# A helical minibinder against a Sporosarcina competence protein

The starting design was an 84-residue minibinder that laid three helices against a competence protein from Sporosarcina, or possibly a single domain of that protein. All structures and binding effects described here were computed, and none has been tested by experiment.

Target sequence: MKRKSKKGRRVLHTKEEYIITTETSVIFPYFNSCGMLLSMILEGDQIKIVNSTPTEIIDFNLRRGGSSLKGAVDGANEILGSGSLSPVAISKKHGIYMTPTCSSKLPECTWMAIGHVKQYVENEEKQVTVILNNGSRVDLPISFYRFDTRYLRACKLQYGIETNTDQVMKVREKYTQSYVIKKNGKGLNYSEE

Starting binder sequence: GEEERLVAARKKQERENDAIWDKLRKRMQEVKAAPDAGSPAAQAEYQRLEASQARYSALNDDLLAQIARFPDLYNQYIVGGLLN

Predicted starting complex, target first:
């Protein structure tokens, strides 16, 4: 049985691979004219349409880093404790942390990179307007208080991960200080004579 | 029209959820700060409050999913400000 009439065209159904960078500020769900769910991405001053859903992009980038969306949520919950609507660390090395505006189980979820958030305010629609570091303004279909909670949880995740890194560095400094003793100092290192 | 009613219902639900969510959040903080926070009764109350927050989040997500069944309405609701 052959379906040449449905497959004779050059239609590509392959999902696009989008790499989240430090310039990626928002990943919006977006439907094309055929009703397919894609993503509209703010990257620096550019808007890009990507043939993958926001959740697929998040999961793909996490898998590139050796994790998955499920794994990243589990890890975030370990740091944050119990709670719903977990943020994720996309790249700990580059400081990329993203928070969803609704259940991450929904493919139509918007994802916001917290590193791009300069300020956010309640607008006349009683929803949130986010002001990005580059001056752009983004209206999100979420209340101010719910966005504030999700943003702060993502900041807490970032702080928790980066504090663990700082503690490792402090341990190194402690060992270094133990081997560098001032001969003439007044500290705990008394002069013998 | 129907489009306006769906968006208005989502915004109304979001406002209602926000008020209830904030009350639940404050109550959860009170339960954690109380002298008996470690008691079984306090832990059960905290879990009930968390479950309530989850239910209101799910109602909001359901309304968003209903809007998503209308692609043009969804695009306008989500990215309308960026498209124009």

Binder helix 1 lay along the target's stretch from Pro141 to Arg146. Helix 2 ran past the target loop carrying Cys102, Ser103, Leu106 and Glu108. Helix 3 spread mostly nonpolar side chains over the target's Phe28, Pro29, Tyr30, Phe31 and Met40. Each mutant was made from, and compared with, the best design up to that point, called the working design.

## Sites across the three helices

G81P, in helix 3, was favored by the calculation. The binder's Gly81 had made no steady contact, while proline just grazed the target's Asp139. Elsewhere, binder Asp18 gained a salt bridge to target Arg146, and Arg10, Lys11 and Glu14 lost contacts. Proline restricts the backbone, so it may have helped by shaping the end of the binder. The mutation was carried forward.

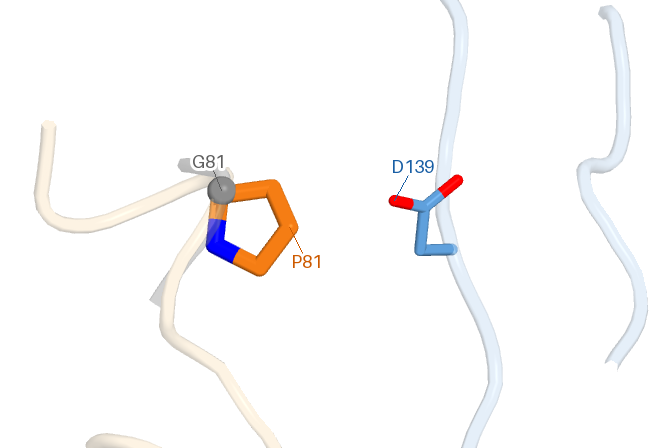
G81P beside target Asp139, with the old side chain in gray, the new one in orange and target residues in blue. Dashes in these pictures mark polar contacts in a single prediction; the text goes by what most predictions agree on, which may be fewer bonds.

L64F, in helix 2, was strongly disfavored. Binder Leu64 had rested against the target's Cys102, but with phenylalanine there the complex could not be modeled with confidence. A rigid aromatic ring was probably too bulky for the space beside this loop.

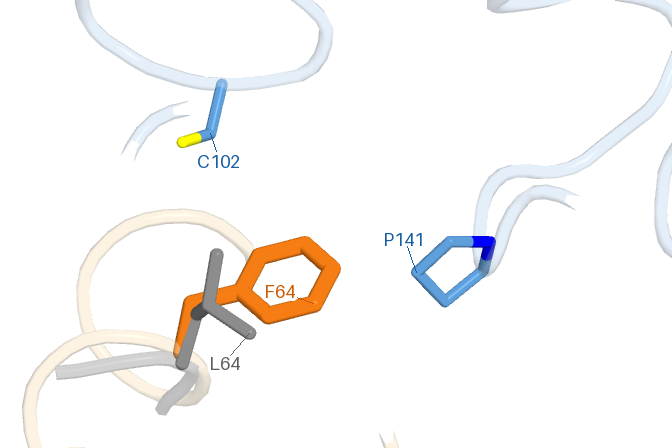
L64F with target Cys102 and Pro141.

The calculation came down heavily against R15E, in helix 1. Arg15 had no steady partner on the target in the working design, yet the mutant had no reliable binding pose. The contacts did not explain this, although reversing a charge can affect both the binder's own helix and longer-range electrostatics.

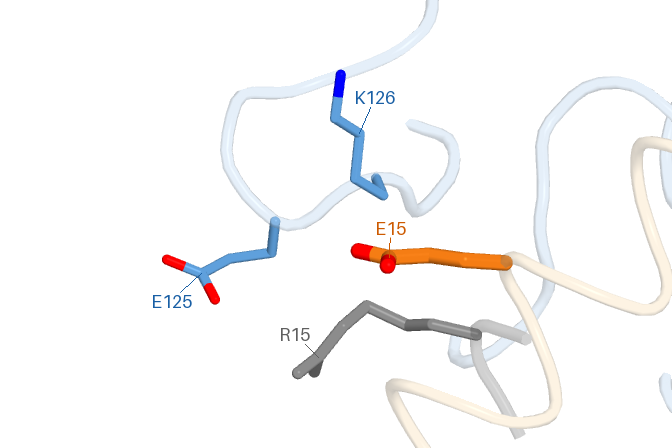
R15E near target Glu125 and Lys126.

## Helix 2 beside the target's Glu108

A68I was disfavored. Isoleucine touched the same target residues as alanine had, Phe31 and Glu108, but its neighbors shifted. Binder Leu64 left Cys102, Pro71 left Gly35, and Tyr74 traded a hydrogen bond to the backbone of Glu108 for one to that of Pro29. The larger, branched side chain seemed to disturb a close fit.

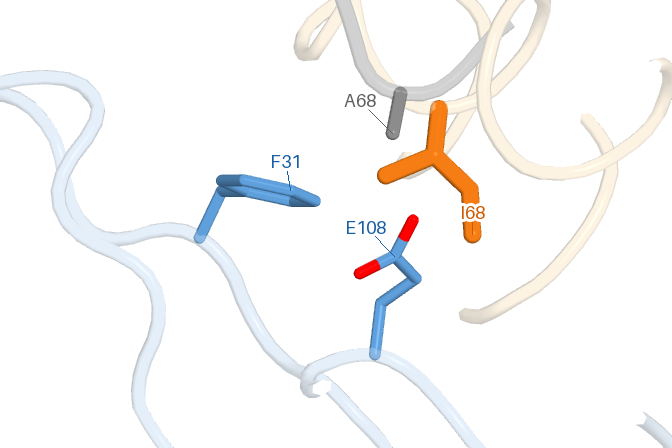
A68I against target Phe31 and Glu108.

At the same position, A68E was strongly disfavored by the calculation. Alanine's fit against Phe31 and Glu108 gave way to an uncertain pose. Glutamate would have added bulk and put a negative charge beside the target's own glutamate. Both substitutions suggested that this spot suited a small side chain.

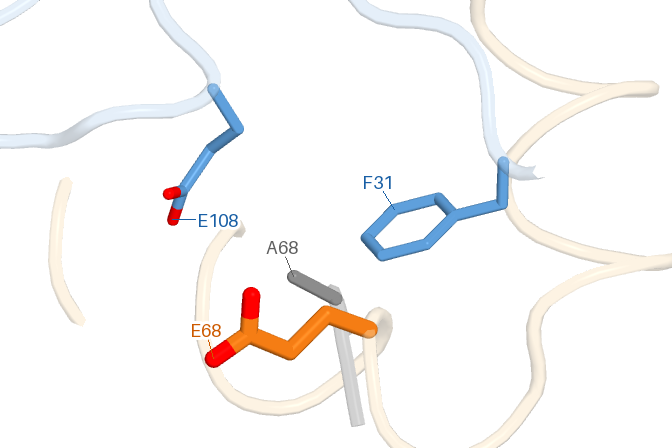
A68E with target Phe31 and Glu108.

The calculation favored A65T, one helical turn away. Binder Ala65 had only brushed the target's Leu106 and Glu108, whereas threonine formed a hydrogen bond with Glu108. A short hydroxyl-bearing side chain plausibly suited this acidic neighbor. Binder Tyr77 also picked up a hydrogen bond to target Gln127, while Pro71 lost touch with Gly35. This mutant became the working design.

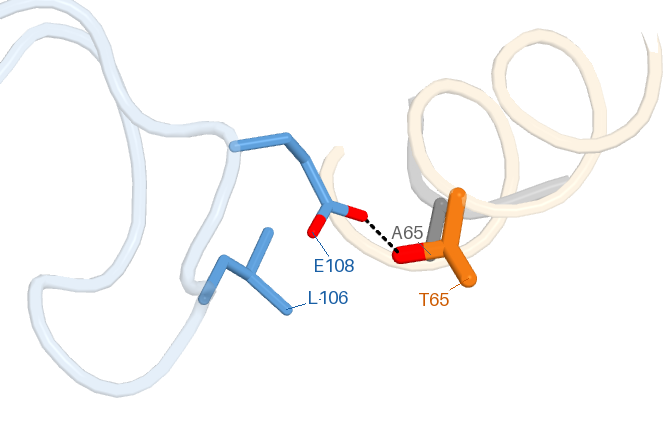
A65T beside target Leu106 and Glu108.

## The contact faces of helices 3 and 1

L82A, in helix 3, was disfavored by a wide margin. The binder's leucine had reached Phe28, Met40 and Leu42 on the target's strands, and alanine kept only Phe28. Shortening the side chain probably left a hydrophobic patch poorly covered.

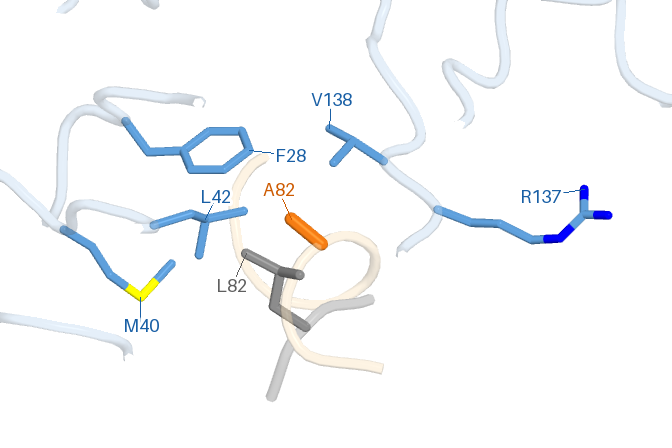
L82A among target Phe28, Met40, Leu42, Arg137 and Val138.

E14M, in helix 1, was favored. By this stage binder Glu14 had no steady contact, and methionine made only a glancing one with target Pro141. Binder Asp18 gained a hydrogen bond to the backbone of Ser143, while Leu64 came away from Cys102. The benefit may have come from replacing an unpaired charge with a nonpolar, helix-friendly residue. Methionine was kept.

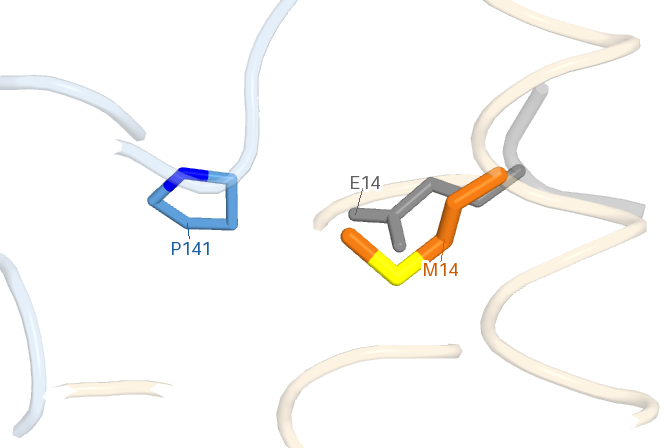
E14M near target Pro141.

Back in helix 3, the calculation strongly disfavored P71I. Binder Pro71 had sat against the target's Phe31, and the mutant could not be placed confidently. Isoleucine is also nonpolar, so the loss more likely reflected proline's compact ring or its role in setting the start of the helix.

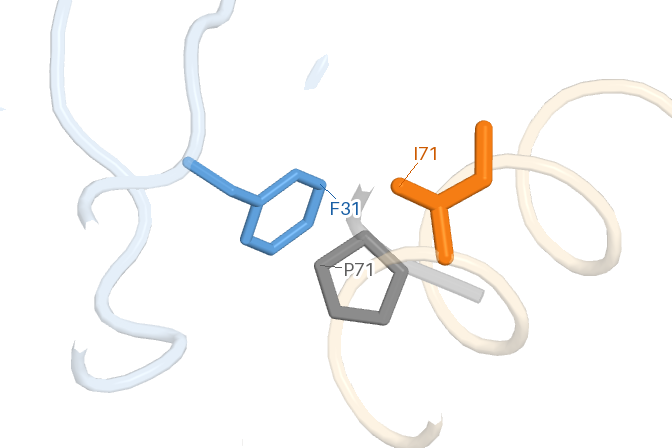
P71I beside target Phe31, with the mutant laid onto the earlier design's pose.

W21E, in helix 1, was heavily disfavored. The binder's tryptophan had covered Tyr145, Arg146 and Thr149 on a target helix, while glutamate scarcely reached Arg146. Binder Ser57 gained a hydrogen bond to Arg146 and Ile78 a contact with Phe28, but Asp61 lost its bond to the Ser103 backbone. Even next to an arginine, a negative charge apparently could not replace the broad aromatic surface.

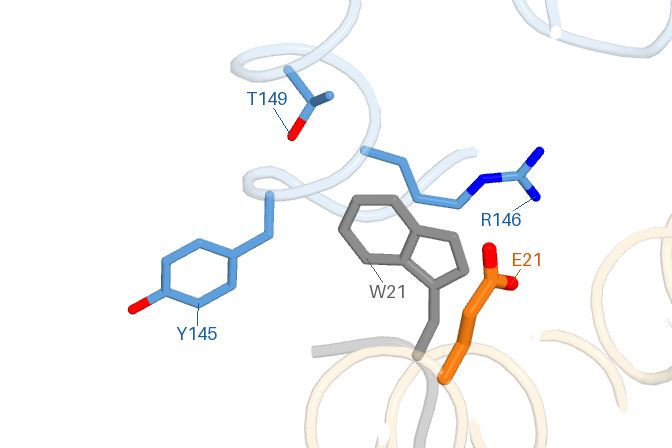
W21E facing target Tyr145, Arg146 and Thr149.

Y74F, in helix 3, was favored by the calculation. Phenylalanine kept the tyrosine's packing against target Pro29, Phe31 and Glu108 but gave up its hydrogen bond to the Glu108 backbone. Binder Leu64 now also leaned on Glu108. The ring seemed to be what mattered, and the hydroxyl may have cost more to bury than its bond returned. The working design took on this mutation.

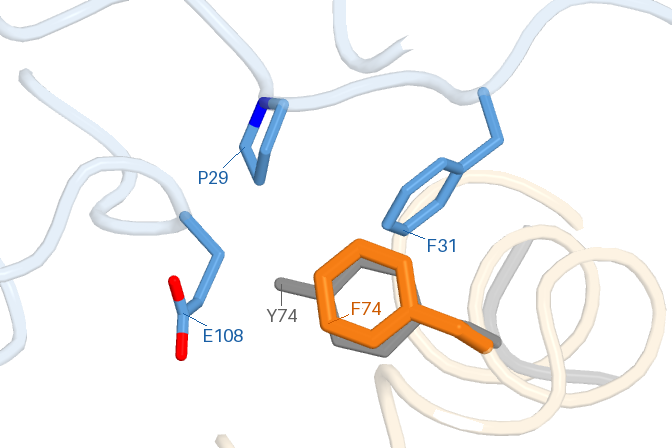
Y74F against target Pro29, Phe31 and Glu108.

## The target's loops and their neighbors

D61R, in helix 2, was disfavored. Arginine still lay against the target's Ser103 and Leu106, but the aspartate's hydrogen bond to the Ser103 backbone was gone. A short carboxylate can accept a bond from a backbone amide, which arginine's side chain cannot, and that probably accounted for the difference.

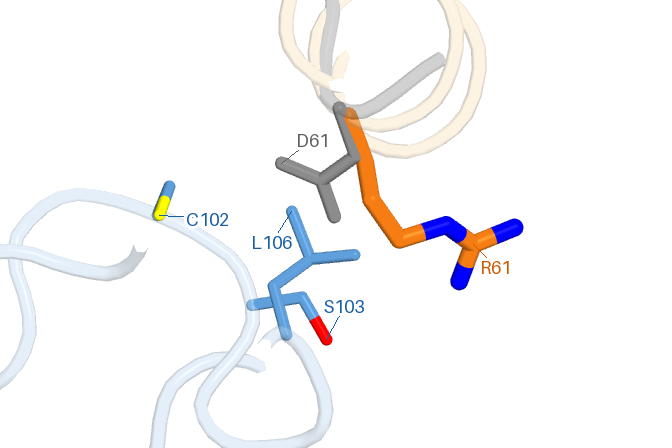
D61R with target Cys102, Ser103 and Leu106.

The calculation was indifferent to L64I. Binder Leu64 had been touching the target's Glu108, and isoleucine touched Pro141 instead. An aliphatic side chain of the same size seemed to serve equally well, and leucine stayed.

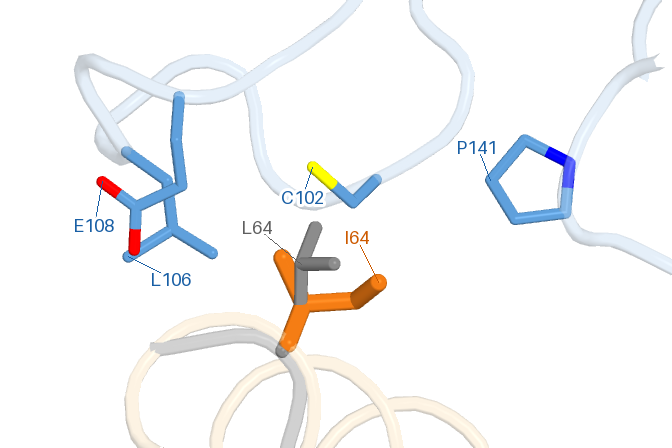
L64I among target Cys102, Leu106, Glu108 and Pro141.

D22E, in helix 1, was neither favored nor disfavored. The longer glutamate kept the aspartate's contact with target Tyr145 but dropped its hydrogen bond to Ser143, which therefore appeared dispensable. The working design kept aspartate.

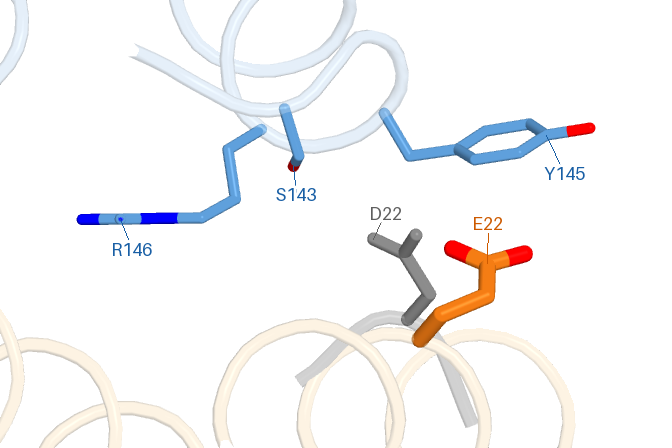
D22E near target Ser143, Tyr145 and Arg146.

L64A, in helix 2, was disfavored by the calculation. Where leucine had packed against the target's Glu108, alanine hardly reached it. Taken with the other mutants at position 64, this suggested a space that alanine underfilled, phenylalanine overfilled, and leucine or isoleucine matched.

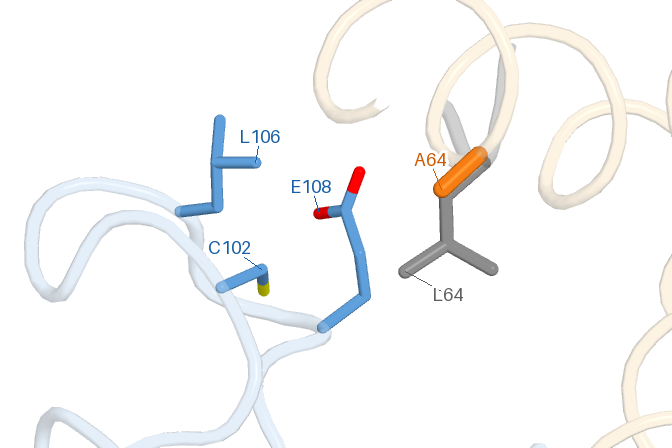
L64A with target Cys102, Leu106 and Glu108.

Y77F, in helix 3, left the calculation essentially unchanged. The ring stayed on target Pro141, while the hydrogen bond to Gln127 disappeared, as did binder Ile78's contact with Pro141. The hydroxyl seemed to bring little net benefit, and tyrosine remained in place.

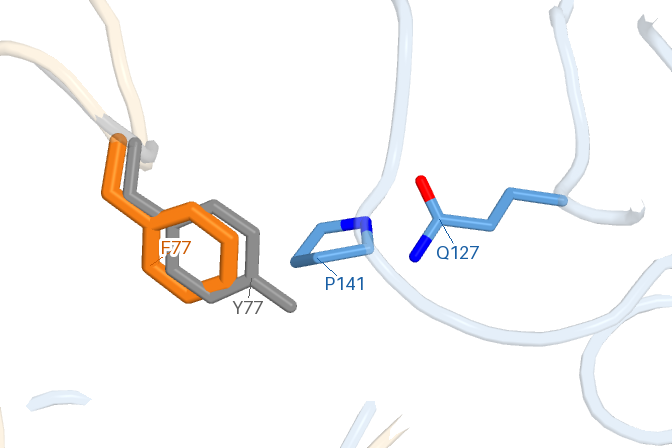
Y77F beside target Gln127 and Pro141.

## The assembled interface

The best design overall combined G81P, A65T, E14M and Y74F. The calculation favored it by a large margin over the starting design, and its interface was predicted with confidence.

Final binder sequence: GEEERLVAARKKQMRENDAIWDKLRKRMQEVKAAPDAGSPAAQAEYQRLEASQARYSALNDDLLTQIARFPDLFNQYIVGPLLN

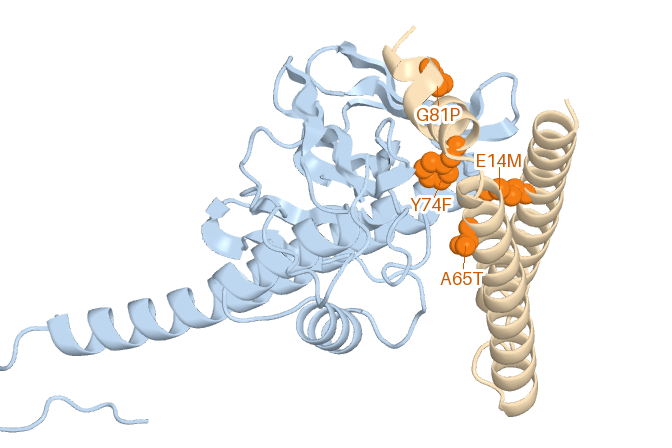
The whole final complex, with the target in pale blue, the binder in pale orange and the side chains that differ from the start as orange spheres.

## What this target wants from a binder

The predictions favored good coverage of the target's nonpolar surfaces. That meant a broad aromatic like binder Trp21 over Tyr145, Arg146 and Thr149, and a full-sized hydrophobe like Leu82 on the patch around Phe28 and Leu42. Around the target's Phe31, they favored alanine at binder position 68, proline at 71 and phenylalanine at 74. Binder Asn75, Ile78, Val79 and Leu83 completed this face but were never varied.

Along the target's Ser103 to Glu108 loop, the predictions favored aspartate at binder position 61, a medium aliphatic at 64 and threonine at 65. They also preferred Met14 and Pro81, and Arg15 over glutamate, possibly for indirect reasons. Hydrogen bonds had to be judged individually, since those from positions 22, 74 and 77 could be lost without a predicted penalty.

The changes to avoid, according to the predictions, were extra bulk at 64 or 68, trimming 64 or 82 to alanine, isoleucine at 71, arginine at 61, and glutamate at 15, 21 or 68.